# Editing a minibinder against a gene transfer agent family protein

The target is a gene transfer agent family protein from Stappiaceae.

Target sequence: MMRPANKTRGEVALKLGTHDLILCAEMARIEQLEEATGGMNLVALIAALQGRKMSTVKAALICLCIEGDAEKAWSAQFPGVTHVIPAAEAVLAALVPGDEPGEADAGAENG

Starting minibinder: MEAIVQEIYAEGLRKYPHLSPENREFLLLSLGVFANRNRGEKDPERMREKLRRLVDRLYRRYFAQ

Modelled complex:
Amino acid sequence: MMRPANKTRGEVALKLGTHDLILCAEMARIEQLEEATGGMNLVALIAALQGRKMSTVKAALICLCIEGDAEKAWSAQFPGVTHVIPAAEAVLAALVPGDEPGEADAGAENG
Amino acid sequence: MEAIVQEIYAEGLRKYPHLSPENREFLLLSLGVFANRNRGEKDPERMREKLRRLVDRLYRRYFAQ
């Protein structure tokens, strides 16, 4: 049973195959991620996620997952590069949230 | 765009001078990622506004305690 992601709290929904996950970049989880990567600093982590580095995406998915089974999702239906891309994008969105709906610059553009 | 990120980062540090070193690093990192994600925004003033909103959003979610 999957609940909707709470975007106000920075939660991000991600679907990998049949697995539904919710990610959130809570401080304790970020600390776990730094440890899991052998001490990569935040700059290196973001650069690696932008480059879709599989080991970093996996560690971040597991550490930031607050709902669902990230390890199972990664293991079961994750044999290729195409699954890494949506995972990396979701992890980055959890770490650095974009404009929320209604806060976008839609009203500043009249074209 | 890197210059605007550094400008807004300096503003953020002045606005929130008690941020821990980890939170300062995360702030700079987040501004850079966001600016790159929004690189299609050609108007420097609009980019500044978006980055300022991000600073305050990150503060409310992660830094305010």

All structures and binding effects here are computed predictions, not measurements.

## Round 1: Y62F

Problem: Binder Tyr62, on helix 3, only grazes the target's Ala25, Ala94 and Leu95. What happens when Y62F removes its hydroxyl?

Solution: The edit is predicted to be damaging, so the starting design remains the parent sequence, the best so far. The variant has no reliable docked position. The hydroxyl may matter, though such faint contacts do not show why.

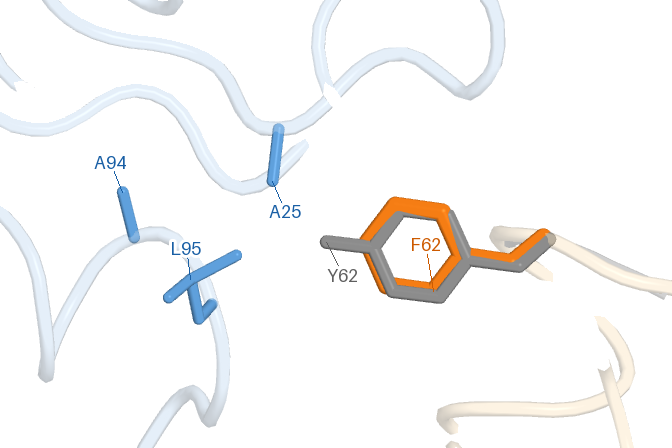
Y62F laid onto the parent's pose near target Ala25, Ala94 and Leu95, with the old side chain gray, the new one orange and target residues blue. Only one of the repeated predictions is pictured each time, with dashes for its possible hydrogen bonds; only those that persist from model to model count as bonds in the text.

## Round 2: S30E

Problem: Binder Ser30, on helix 2, rests against target Val96. How does S30E fare?

Solution: It is predicted to be damaging and is dropped. No convincing complex emerges, probably because a long, charged side chain is a poor neighbor for nonpolar valine.

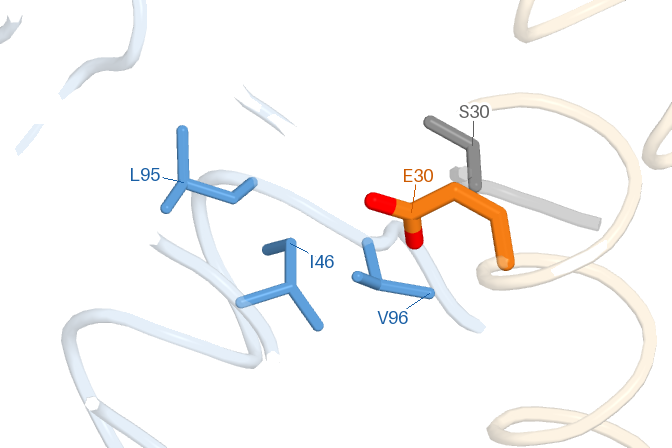
S30E beside target Ile46, Leu95 and Val96.

## Round 3: R61N

Problem: On helix 3, binder Arg61 brushes target Gly10 and Pro97. What does R61N do?

Solution: The change is predicted to be damaging, and arginine stays. The binder's placement becomes uncertain. Asparagine gives up both reach and charge, but the light original contacts leave the cause unclear.

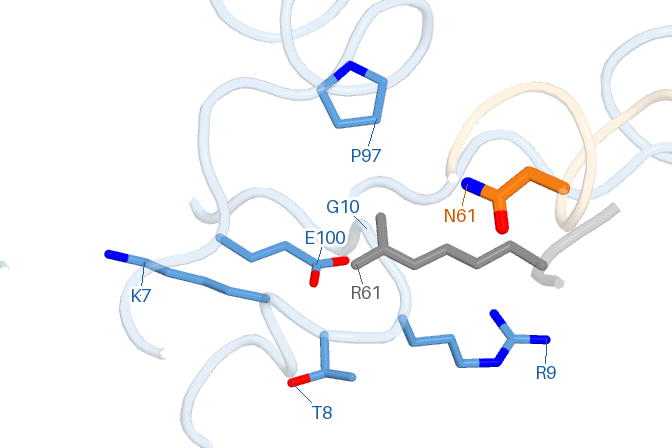
R61N with nearby target residues, including Gly10 and Pro97.

## Round 4: S30A

Problem: S30A takes the hydroxyl off binder Ser30, next to target Val96. What follows?

Solution: This edit is predicted to be advantageous and enters the parent sequence. Ala30 keeps the Val96 contact. Elsewhere, binder Glu25 meets target Val43, while binder Arg57 loses its salt bridge to target Glu103. Alanine likely suits the spot because it is small, nonpolar and comfortable in a helix.

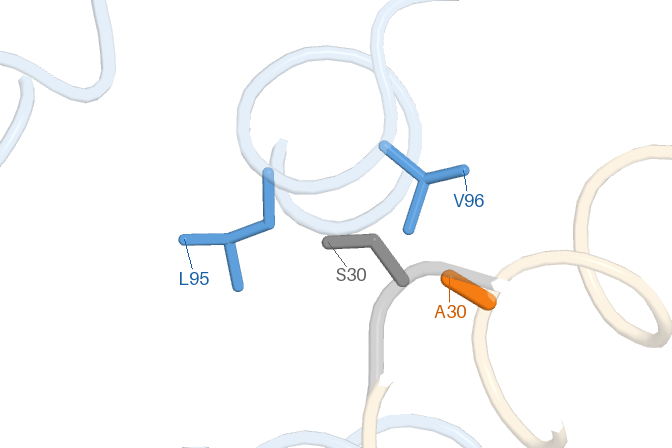
S30A next to target Leu95 and Val96.

## Round 5: F26L

Problem: Binder Phe26, on helix 2, now lies against target Leu42 and Ile46. What is the effect of F26L?

Solution: Leucine is predicted to be advantageous and is carried forward. It touches only Leu42, and binder Arg53 gains a salt bridge to target Asp99. A smaller hydrophobic side chain may let the binder settle more comfortably.

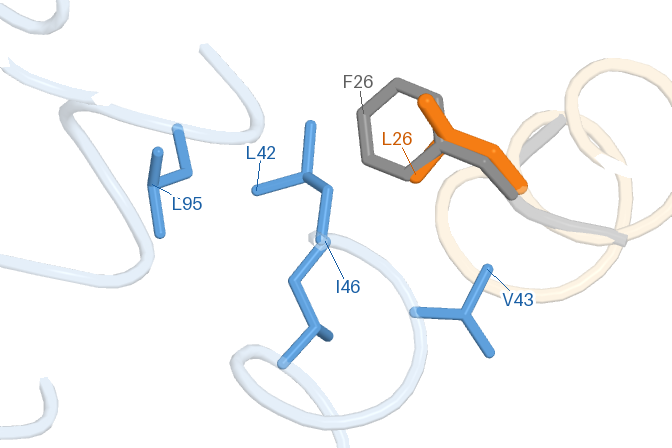
F26L among target Leu42, Val43, Ile46 and Leu95.

## Round 6: R46I

Problem: Binder Arg46, on helix 3, makes only glancing contact with target Ala108. Does R46I make a difference?

Solution: The swap is predicted to be tolerated, with about the same result, so the parent sequence stands. Ile46 has no lasting contact with the target, suggesting that this position contributes little.

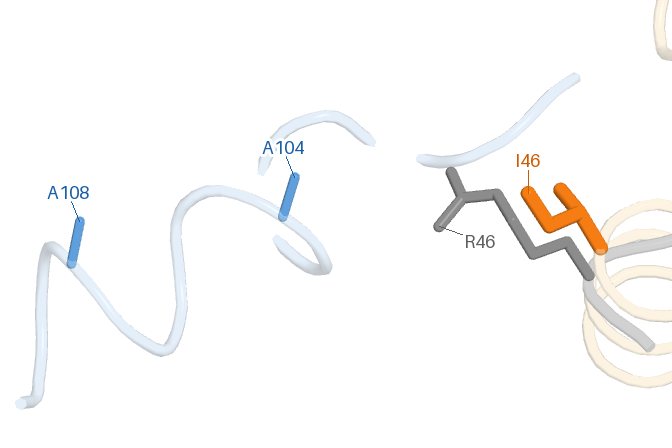
R46I near target Ala104 and Ala108.

## Round 7: A30V

Problem: Binder Ala30 sits against target Val96. What comes of enlarging it with A30V?

Solution: Valine is predicted to be severely damaging and is discarded. The binder no longer docks with confidence. Taken with glutamate's result, this suggests a tight space where even a nonpolar side chain must stay small.

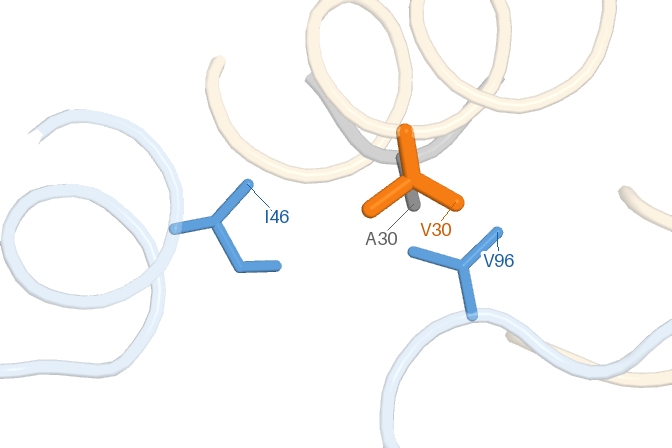
A30V beside target Ile46 and Val96.

## Round 8: Y62I

Problem: In the current parent sequence, Tyr62 nestles against target Met27, Ile30 and Leu42 and hydrogen-bonds to the backbone of Leu95. How does Y62I perform?

Solution: It is predicted to be highly damaging, so tyrosine remains. No dependable pose is found. Neither isoleucine nor phenylalanine can supply that hydrogen bond, and isoleucine also lacks the ring, which may explain its larger penalty.

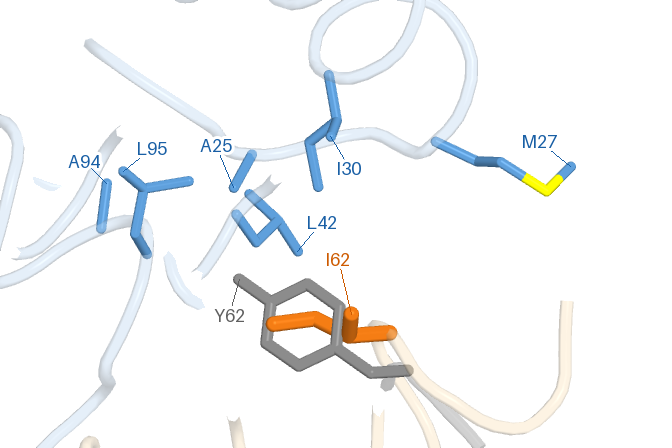
Y62I with target residues including Met27, Ile30, Leu42 and Leu95.

## Round 9: R57Y

Problem: Binder Arg57, on helix 3, leans on target Pro97. What happens with R57Y?

Solution: The edit is predicted to be strongly damaging and is left behind. Tyr57 still touches Pro97, but the salt bridge between binder Arg53 and target Asp99 disappears. A rigid, uncharged ring may fit this acidic loop less well than flexible, positive arginine.

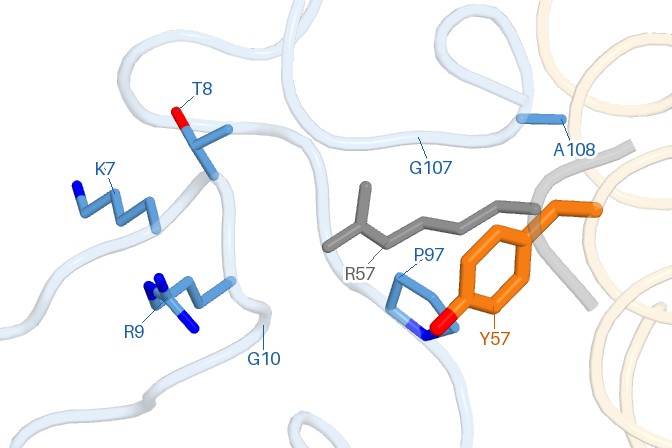
R57Y with surrounding target residues, including Pro97.

## Round 10: M1S

Problem: Met1, at the binder's N-terminal tip, has no persistent contact with the target. Does M1S matter?

Solution: Serine is predicted to be advantageous and joins the parent sequence. It makes no stable target contact either, so the interface does not explain the gain. Serine can cap the start of a helix, but that is only a guess here.

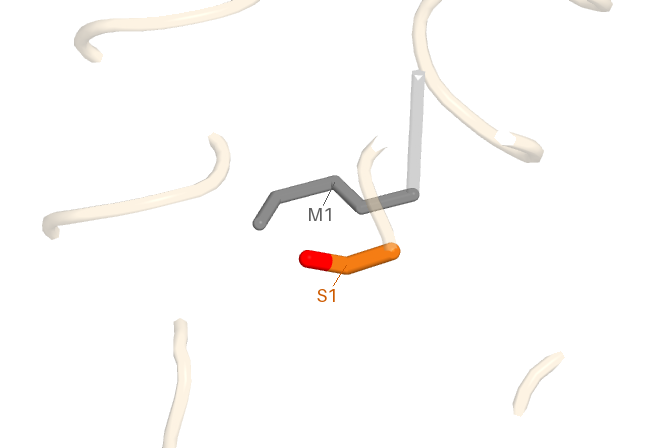
M1S, with no target residue close enough to be drawn.

## Round 11: L26M

Problem: Binder Leu26 now contacts target Leu42 and Val43. What does L26M bring?

Solution: Methionine is predicted to be damaging, and leucine keeps its place. Met26 holds on to Leu42 but trades Val43 for Ile46. Phenylalanine also reached Ile46 and did less well than leucine, so a compact shape seems to count for more than reach.

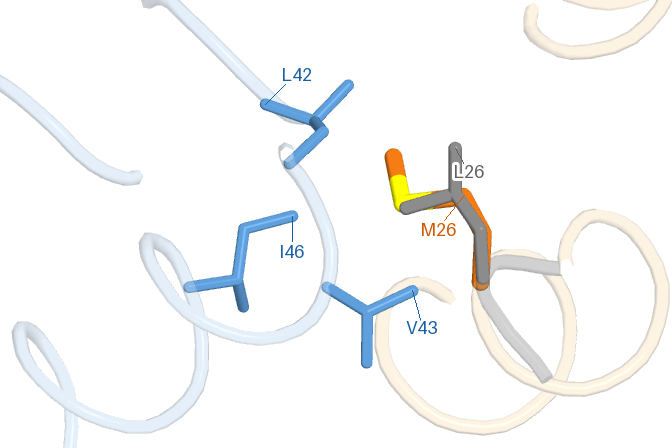
L26M facing target Leu42, Val43 and Ile46.

## Round 12: L29I

Problem: On helix 2, binder Leu29 presses against target Val43 and Ile46. How does its isomer fare in L29I?

Solution: The edit is predicted to be advantageous and is adopted. Ile29 touches Ile46 and Ala47, while binder Arg57 stops packing against target Pro97. Branching closer to the backbone may match this nonpolar stretch of target helix better.

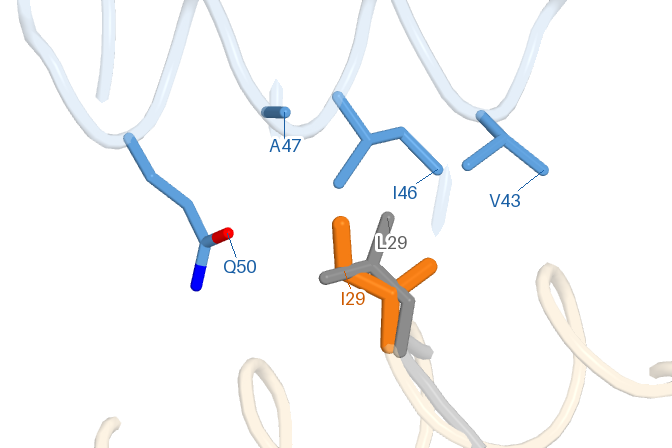
L29I alongside target Val43, Ile46, Ala47 and Gln50.

## Round 13: Q65S

Problem: Gln65, the binder's C-terminal residue, does not consistently touch the target. What does Q65S change?

Solution: Very little: it is predicted to be tolerated, and the parent sequence keeps glutamine. Ser65 also stays free of the target, as might be expected for a loose polar chain end.

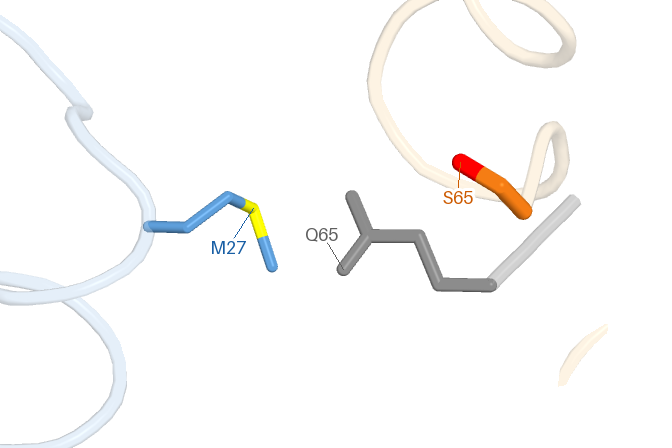
Q65S near target Met27.

## Round 14: R37E

Problem: Binder Arg37, on helix 2, hydrogen-bonds to the backbone of target Leu92 and Val96 and rests on Ala93. What happens when R37E reverses its charge?

Solution: The reversal is predicted to be very damaging and is not kept. Glu37 merely skims Leu92. Arginine can donate hydrogen bonds to carbonyl oxygens exposed at the end of a target helix, whereas shorter, negative glutamate cannot and is probably repelled.

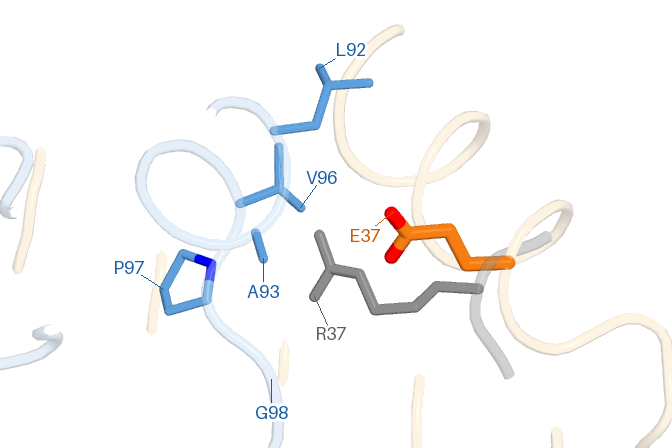
R37E near target Leu92, Ala93, Val96, Pro97 and Gly98.

## Round 15: E25P

Problem: Binder Glu25, on helix 2, lies against target Val43. What is the result of E25P?

Solution: Proline is predicted to be severely damaging and is set aside. It keeps the Val43 contact, but the binder's helix 3 contacts rearrange: Lys50 meets target Asp99, and Leu54 and Arg57 pack against target Pro97. Arg57 also loses its hydrogen bond to Pro97's backbone, its packing with Gly98 and its salt bridge to Asp99. Proline may distort helix 2 enough to disturb these distant interactions.

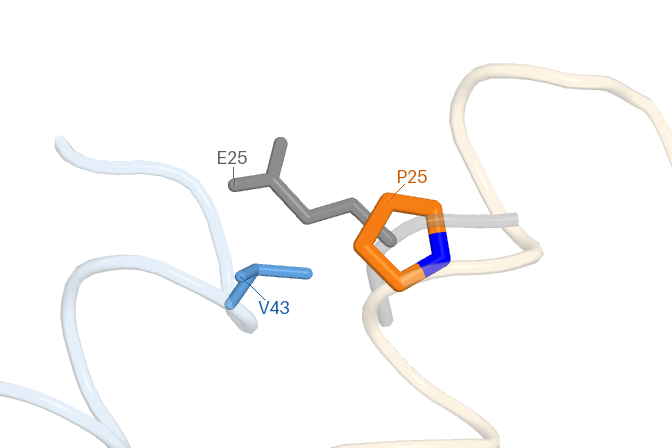
E25P next to target Val43.

## Round 16: R57H

Problem: Binder Arg57 now hydrogen-bonds to the backbone of target Pro97 and Gly98, lies against Gly98 and forms a salt bridge with Asp99. How does R57H compare?

Solution: Histidine is predicted to be damaging, so arginine is retained. His57 only packs against Pro97, the binder shifts, and its Arg61 loses touch with Pro97. Like tyrosine, histidine probably lacks the flexible reach and dependable positive charge that suit this loop.

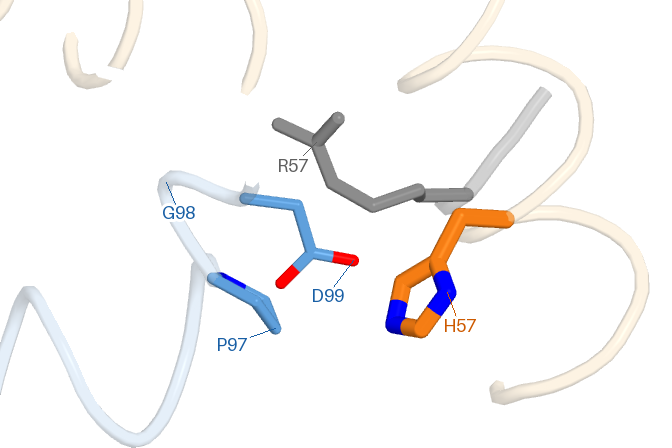
R57H beside target Pro97, Gly98 and Asp99.

## Round 17: E25W

Problem: E25W puts a large aromatic ring where binder Glu25 meets target Val43. How does it turn out?

Solution: The edit is predicted to be damaging, leaving the parent sequence unchanged. Trp25 touches Val43 and gains no new partner, so the contacts offer little explanation. Both tryptophan and proline remove a negative charge and favor helices less than glutamate does, which may contribute.

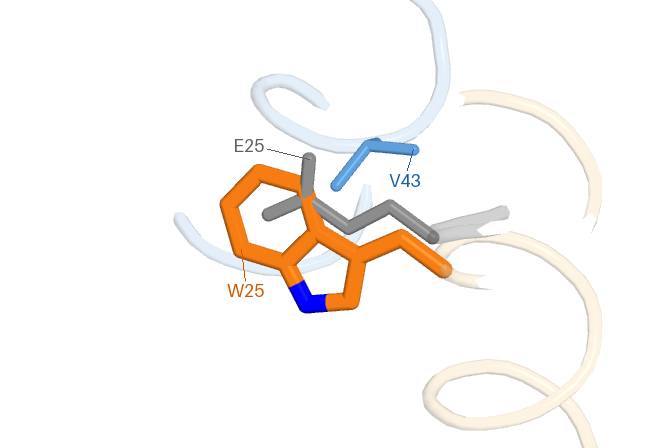
E25W next to target Val43.

## The resulting design

The best design combines M1S, F26L, L29I and S30A. It is predicted to bind far better than the starting design, with a confidently modelled interface.

Final sequence: SEAIVQEIYAEGLRKYPHLSPENRELLLIALGVFANRNRGEKDPERMREKLRRLVDRLYRRYFAQ

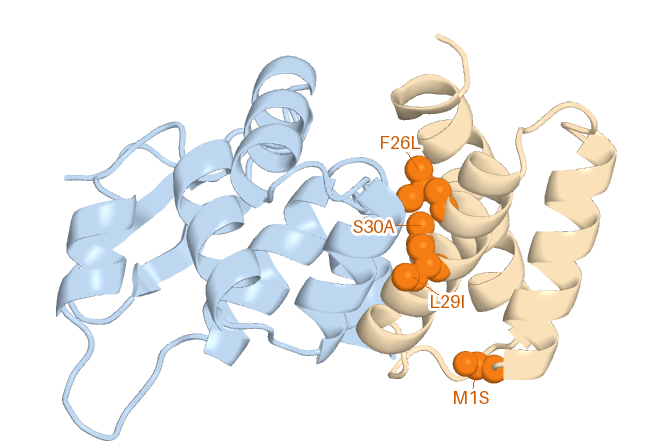
The whole final complex, with the target pale blue, the binder pale orange and side chains that differ from the start as orange spheres.

## What this target wants from a binder

The predictions favor closely fitted nonpolar side chains on binder helix 2: Leu26 against target Leu42, Ile29 against Ile46 and Ala47, and a small Ala30 against Val96. The binder's Val33 and Leu54 also touch Val96, though neither was varied. On helix 3, they favor tyrosine at 62, whose ring meets target Met27, Ile30 and Leu42 while it hydrogen-bonds to Leu95's backbone.

Around target residues 92 to 99, the predictions favor arginine. Binder Arg37 bonds to the backbone of Leu92 and Val96, and Arg57 bonds to that of Pro97 and Gly98. Arg57 and the untested Arg53 both pair with target Asp99, while Arg61 rests on Pro97.

In the binder, the predictions argue against larger side chains at 30, phenylalanine or methionine at 26, negative charge at 37, rings at 57, asparagine at 61, losing the tyrosine at 62, and trading Glu25 for proline or tryptophan. Positions 46 and 65 appear forgiving, and serine is favored at 1 for reasons the contacts do not reveal.